Substitutions in a nanobody directed at a DUF86 domain-containing protein

A proline set within a helix, with aspartates close by on either side, distinguishes this site on a DUF86 domain-containing protein from the Parcubacteria group. The surrounding surface is almost wholly helical and mixes charged with nonpolar side chains. All structures and binding effects described here are computed predictions, and none has been measured.

Target sequence: MIFHSMDPELKRKIQRLQGYFNDLSPYLDMDTDALLGNKEKLASMERFFQLMADEAFDTNSAIAYELGNEIPESNRSTFIVLSDLGVLERNFAEKIAGSAGVRNAIIHDYEKLQKKKLIEDIKKFVELYKEYIKILINRFVQEK

Starting nanobody: EVQLVESGGGLVQAGGSLRLSCVASGIIFLFFNMAWYRQPPGNERDWVATINSRGTLYADSVKGRFTVSRDNAKNTLYLQMNSLEPEDTATYYCWDRWDSIWGQGTLVTVSS

Predicted starting complex, target first:
């Protein structure tokens, strides 16, 4: 009766999350100062972070609908709903939900961003995203 | 349970070449997010190169001289180092970002 097990659509979403994390990884290895000095690589880091965050919001919404017939109100709330459904621990969900703010700042307030802080924030959130993806794989992708 | 073991380091003259190996154990081979780092004597670890499913990215200091490759059948990541200079002297480490696992390192000494 639990239909979220072995869901091929959800599995594909989680694989795309891994792909975007993978695309980000070379830029995580670069020093912050090296990134500040290379506009093309910095733009790539920002773009892959945005793609990863957007895929996470879509994945969270799919999980929220499948598990609880819920439609979250915002990108931030998609993570909170997953904690309400027992998929994420509450403190972790609140921390990673902050990534929606960084994603929004990239899109809407780019001219106001201090790029050194942006790089540091992305590096911190990517570590949370790694743990988030591992949680999803363990819950929704591994055979039971 | 993932373990990474580097080998292939040694003493080499400037202008020479070495190939380093990083053998992964403890999981089925999947070089999803692997990197080479190096630590020169008395200094911090520096990024050398990253390989993932889409390709390879190199630090500017090694670009054109170093090449990363992998052999999935042997669970092995390689670093081919050409045109070596004394500044390349370091302990070289492989790094698995997904599991947050470092190898123990292999020393490369480049003499002038």
């Amino acid at each position: 009766m639990i239909f979220h097990s072995m869901d091929p659509e959800l599995k594909r979403k989680i694989q795309r999350l891994q792909g975007y994390f993978n695309d980000l990884s070379p830029y995580l290895d670069m020093d912050t100062d090296a990134l500040l000095g290379n506009k093309e690589k910095l733009a790539s880091m920002e773009r892959f972070f945005q793609l990863m965050a957007d895929e996470a919001f879509d994945t969270n919404s799919a999980i929220a609908y499948e598990l609880g017939n819920e439609i979250p109100e915002s990108n931030r709330s998609t993570f909170i709903v997953l904690s309400d459904l027992g998929v994420l621990e509450r403190n972790f969900a609140e921390k990673i939900a902050g990534s929606a703010g960084v994603r929004n700042a990239i899109i809407h307030d780019y001219e106001k961003l201090q790029k050194k802080k942006l790089i540091e924030d992305i590096k911190k959130f990517v570590e949370l995203y790694k743990e988030y993806i591992k949680i999803l794989i363990n819950r929704f992708v591994q055979e039971k | 349970e993932v373990q990474l073991v580097e080998s292939g380091g040694g003493l080499v003259q400037a202008g020479g070449s070495l190939r380093l190996s990083c053998v992964a154990s403890g999981i089925i081979f999947l070089f999803f997010n692997m990197a080479w780092y190096r630590q020169p004597p008395g200094n911090e670890r520096d990024w050398v190169a990253t390989i993932n499913s889409r390709g390879t990215l190199y630090a500017d200091s090694v670009k054109g001289r170093f090449t990363v490759s992998r052999d999935n059948a042997k669970n092995t990541l390689y670093l081919q180092m050409n045109s070596l200079e004394p500044e390349d002297t370091a302990t070289y480490y492989c790094w698995d970002r997904w599991d947050s696992i470092w190898g123990q390192g292999t020393l490369v000494t480049v003499s002038s």

Residues are numbered sequentially along each chain, without an antibody numbering scheme. Initially, the nanobody's CDR2 faces target Asn22, Asp23 and the proline, Pro26, its framework meets target Asp29, and CDR3 reaches across target Phe21 to Lys130 and Lys134. Each variant is built on, and compared with, the best design so far, called the working design.

1. Introducing R54K in CDR2 is predicted to raise binding to the target. Lysine keeps the arginine's contact and salt bridge with target Asp23, while binder Leu57 gains a contact with target Lys41. The charge pairing is the same, so the contacts offer little explanation for the gain. R54K enters the working design.

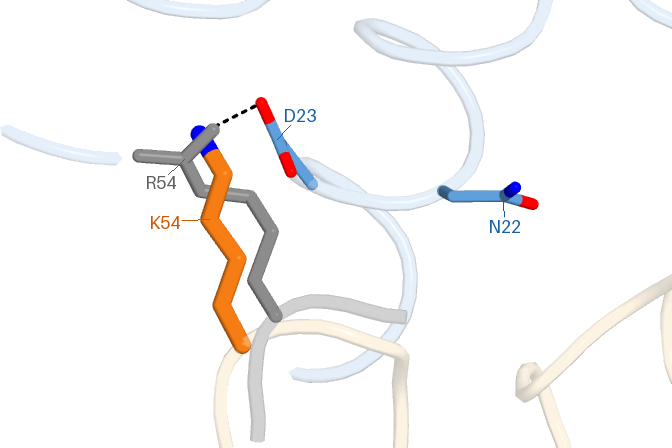
R54K beside target Asn22 and Asp23, with the old side chain in gray, the new one in orange and target residues in blue. Throughout, dashed lines are the polar contacts of just the one model drawn; only those that persist from model to model count as bonds in the text.

2. The predicted affinity of the F32N variant comes out about even with the working design. This CDR1 phenylalanine has no stable contact with the target, and the smaller, polar asparagine only grazes target Asn22. Binder Leu57 also loses contact with target Met30. The substitution is not retained.

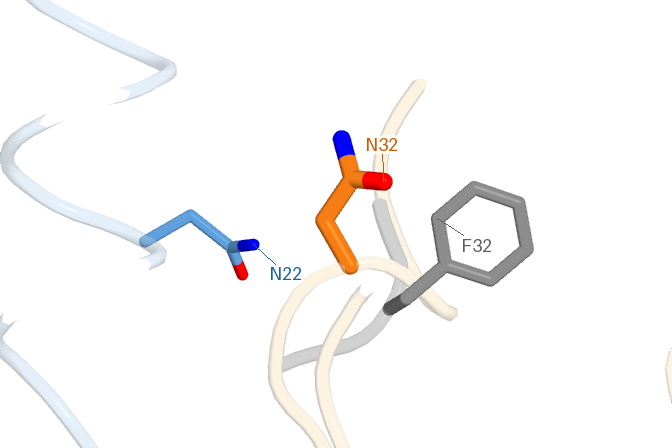
F32N with target Asn22.

3. For F31K, also in CDR1, the prediction is essentially unchanged binding. Neither residue engages the target steadily, which probably explains why a charge can replace an aromatic ring here. Binder Asn33 gains a contact with target Asn22, but the working design stays as it is.

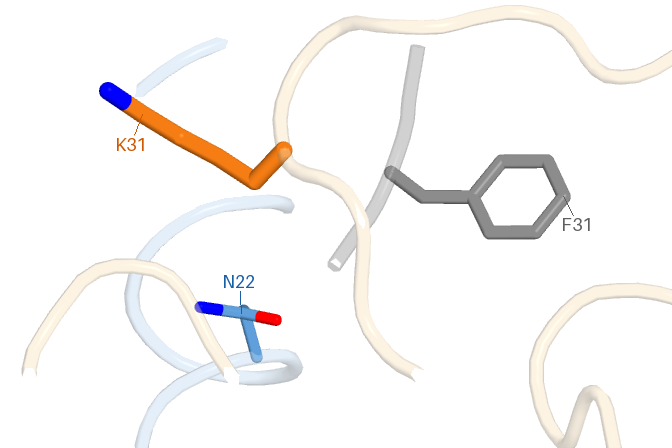
F31K near target Asn22.

4. In the variant combining N33A, G55V, W98L and D99L, modelled binding is far weaker than in the working design. Trp98 in CDR3 spans target Gln18, Phe21, Lys130, Ile133, Lys134 and Ile137. Leucine keeps only Phe21 and loses the backbone hydrogen bond to Lys134, while binder Arg97 loses its own to target Lys130. Ala33 exchanges a hydrogen bond to target Ser25 for contact and a backbone hydrogen bond with target Asn22. Val55 meets target Pro26, and position 99 remains peripheral. Losing the tryptophan's broad surface is the likeliest cause, although it is not isolated here. The set is discarded.

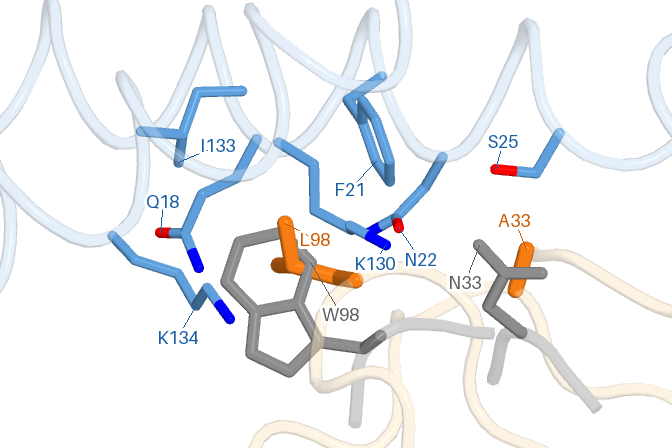
W98L and N33A with target Gln18, Phe21, Asn22, Ser25, Lys130, Ile133 and Lys134.

5. Introducing L57V in CDR2 is expected to leave binding largely intact. Leucine reaches target Pro26, Tyr27, Met30 and Lys41, whereas the shorter valine touches only Pro26, suggesting that the outer contacts contribute little. Leu57 remains.

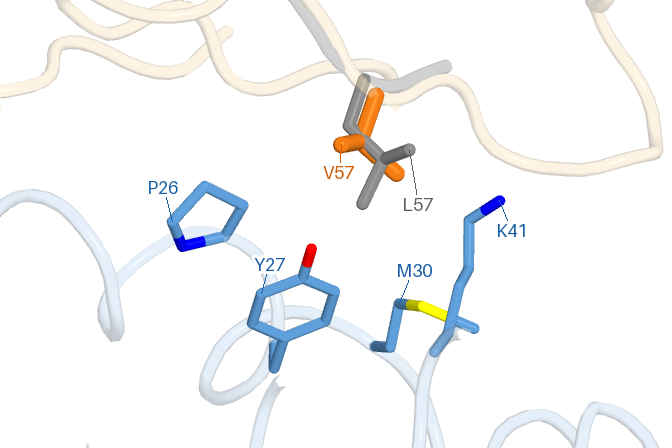
L57V with target Pro26, Tyr27, Met30 and Lys41.

6. The computed affinity of the R97D variant falls far behind the working design. This CDR3 arginine lies against target Phe21 and Leu28, forms salt bridges with target Asp29 and Glu127, and makes a backbone hydrogen bond to target Lys130. With aspartate, the nanobody cannot be placed reliably on the target. A short, negative side chain presumably forfeits the nonpolar contact and repels both acids. Arg97 is kept.

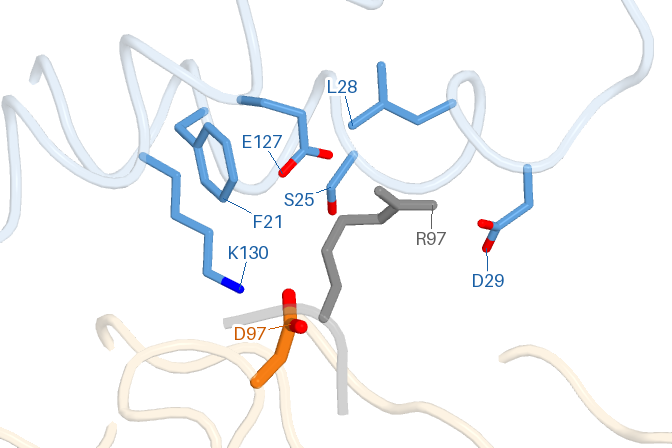
R97D with target Phe21, Ser25, Leu28, Asp29, Glu127 and Lys130.

7. For G55V alone, the prediction is improved binding. Glycine at this CDR2 position makes no lasting contact, whereas valine rests against target Pro26, and binder Asn33 now also meets target Ser25 and Pro26. Covering the nonpolar proline ring plausibly accounts for the gain. G55V joins R54K in the working design.

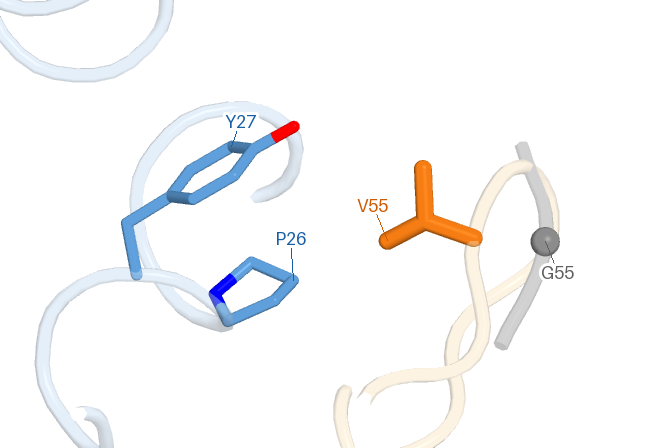
G55V with target Pro26 and Tyr27.

8. In the K54R variant, predicted binding is about as strong as in the working design. The restored arginine keeps the salt bridge to target Asp23, adds a hydrogen bond to its backbone and touches target Phe48, all without evident benefit. Lysine's earlier advantage does not recur in this background, so either positive residue appears serviceable. Lys54 stays.

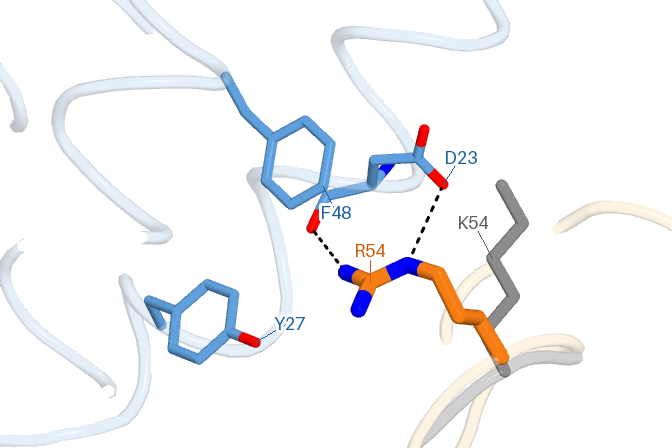
K54R with target Asp23, Tyr27 and Phe48.

9. Introducing N52I in CDR2 is predicted to lower binding sharply. Asparagine hydrogen-bonds to the backbone of target Asn22, which the isoleucine side chain cannot do, although it lies against target Asn22 and Pro26. The nanobody shifts, and binder Asn33 loses its own bond to that backbone and its packing against target Ser25 and Pro26. New contacts, including a hydrogen bond from Asn33 to target Ser25, do not compensate. Binder Asn52 seems to set the loops in position and is retained.

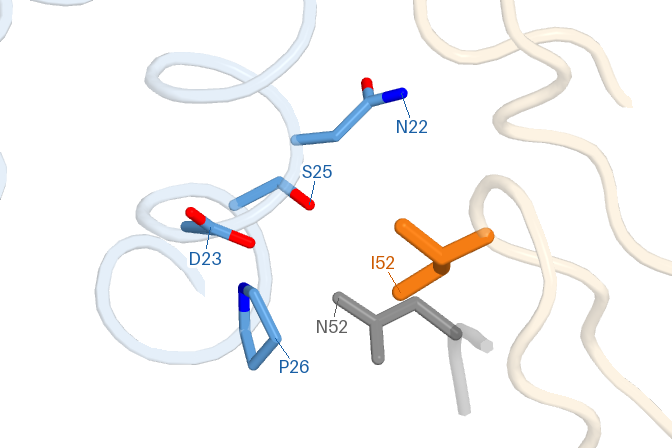
N52I with target Asn22, Asp23, Ser25 and Pro26.

10. The predicted affinity of the variant carrying F31Q, N33Q, K54H and R97A comes out far behind, and no dependable complex emerges. In the working design, Phe31 and Asn33 make backbone-mediated hydrogen bonds with target Asn22, while Lys54 and Arg97 supply salt bridges. Alanine and a mostly neutral histidine are poor partners for the target's acids, which may explain the loss, but no single substitution can be blamed. None is adopted.

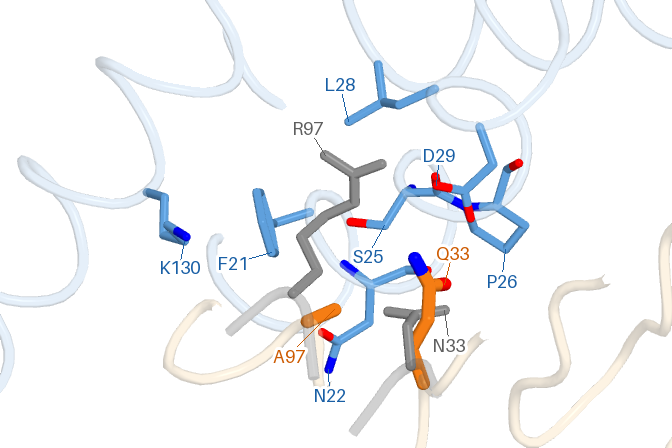
R97A and N33Q, with the variant superimposed on the earlier design's pose, near target Phe21, Asn22, Ser25, Pro26, Asp29 and Lys130.

11. For T50I, V55L, L57I and R97F together, the prediction is greatly weakened binding, again without a credible placement on the target. Positions 55 and 57 stay aliphatic, but isoleucine removes the hydroxyl through which binder Thr50 bonds to target Asp29, and phenylalanine removes the charge at 97. Depriving that aspartate of both partners is a plausible cause, though the effects cannot be separated. The working design stands.

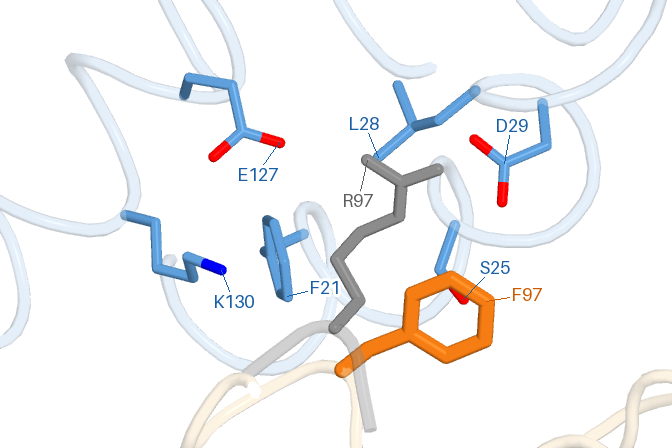
R97F with target Phe21, Ser25, Leu28, Asp29, Glu127 and Lys130.

12. In the R97V variant, modelled binding is weaker than in the working design. Valine preserves the contact with target Phe21 and the backbone hydrogen bond to target Lys130, but gives up target Leu28 and the salt bridges to Asp29 and Glu127. The penalty is milder than with aspartate, consistent with losing attraction without adding repulsion. The substitution is dropped.

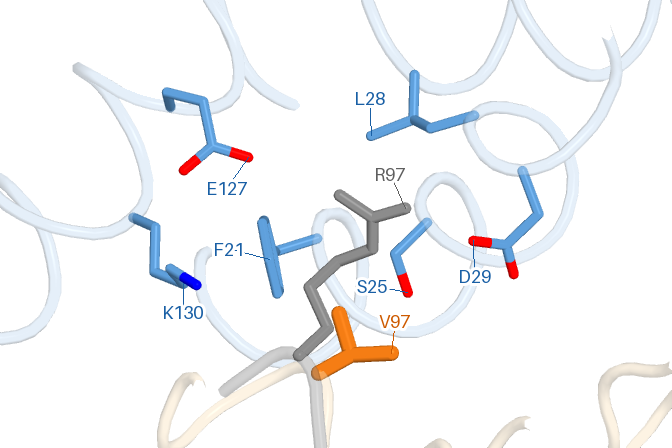
R97V with target Phe21, Ser25, Leu28, Asp29, Glu127 and Lys130.

13. Introducing W98E is expected to lower binding severely. Glutamate keeps the backbone hydrogen bond to target Lys134 but none of the tryptophan's packing, and binder Arg97 loses contact with target Phe21. Despite the nearby target lysines, no salt bridge appears. As the leucine variant also suggests, this patch seems to need a large nonpolar surface, and Trp98 remains.

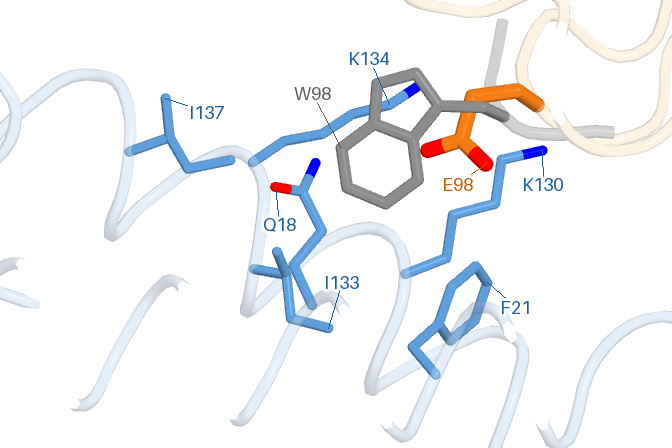
W98E with target Gln18, Phe21, Lys130, Ile133, Lys134 and Ile137.

14. The computed affinity of the variant combining F32N, N33A, T56A and D99L comes out ahead of the working design. Asn32 now lies against target Asn22, while Ala33 gives up a hydrogen bond to that residue's backbone and only brushes target Asn22, Ser25 and Pro26. Position 56 stays clear of the target, and position 99 remains at the margin of target Lys134. These contacts do not explain the gain, and F32N alone was neutral earlier. All four are carried forward, with none individually credited.

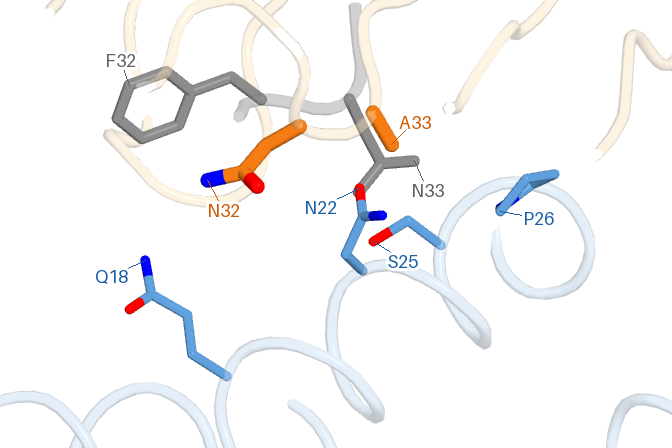
N33A and F32N with target Gln18, Asn22, Ser25 and Pro26.

15. For N32K, the prediction is little change in binding. Lysine loosens the CDR1 contact with target Asn22, and elsewhere binder Lys63 comes near the like charge of target Lys41. Position 32 appears tolerant, and Asn32 is kept.

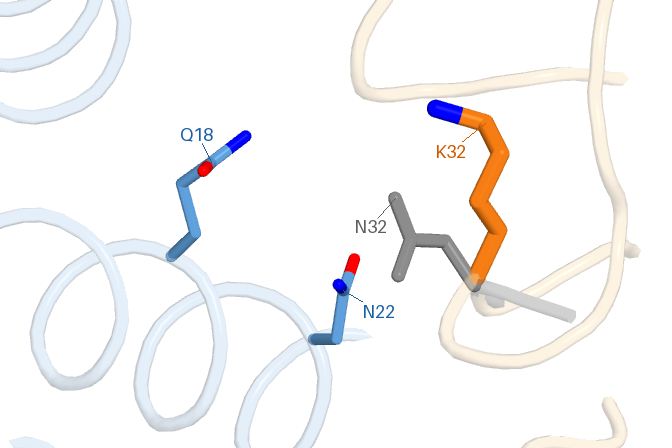
N32K with target Gln18 and Asn22.

16. In the variant with A33L, N52H, K54N and W98E, predicted binding is far weaker, and the complex cannot be modelled with confidence. Leucine adds bulk beside target Ser25 and Pro26, histidine replaces the asparagine bonded to the backbone of target Asn22, and Asn54 has no charge to offer target Asp23. W98E is already highly damaging alone, so little can be inferred about the others. The set is rejected.

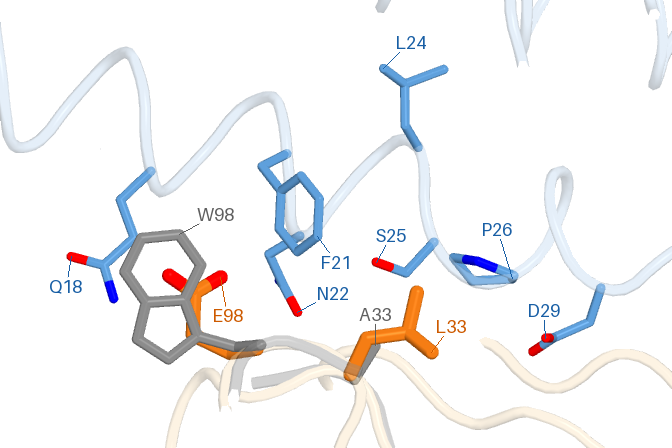
W98E and A33L, with the variant superimposed on the earlier design's pose, near target Gln18, Phe21, Asn22, Ser25, Pro26 and Asp29.

The best design overall is variant 14, which carries F32N, N33A, R54K, G55V, T56A and D99L. It is predicted to bind far better than the starting nanobody, and its interface is modelled with confidence.

Final nanobody: EVQLVESGGGLVQAGGSLRLSCVASGIIFLFNAMAWYRQPPGNERDWVATINSKVALYADSVKGRFTVSRDNAKNTLYLQMNSLEPEDTATYYCWDRWLSIWGQGTLVTVSS

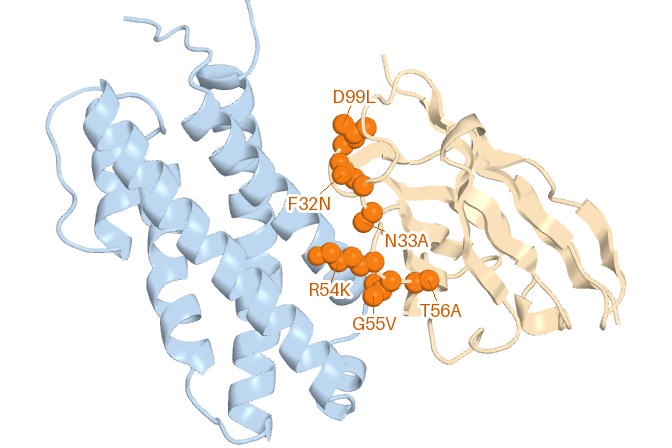
The final complex, with the target in pale blue, the binder in pale orange and side chains that differ from the start as orange spheres.

Against this target, the predictions favor an interface carried by binder positions 52, 97 and 98. Position 97 calls for a long, positive side chain that passes target Phe21 and Leu28 to pair with Asp29 and Glu127. Position 98 is best served by tryptophan, covering the target patch around Phe21, Ile133 and Ile137, and position 52 by asparagine, bonded to the backbone of target Asn22.

Around this core, the predictions favor valine over glycine at 55, against target Pro26, and accept lysine or arginine at 54, opposite target Asp23. Binder Tyr37, Trp47 and Thr50 surround target Asp29 in both the starting and final designs, but are not tested singly. Positions 31, 32 and 57 tolerate the single substitutions tried. The changes to avoid are an acidic or uncharged residue at 97, a smaller or acidic one at 98, and a nonpolar replacement for the hydrogen bond at 52.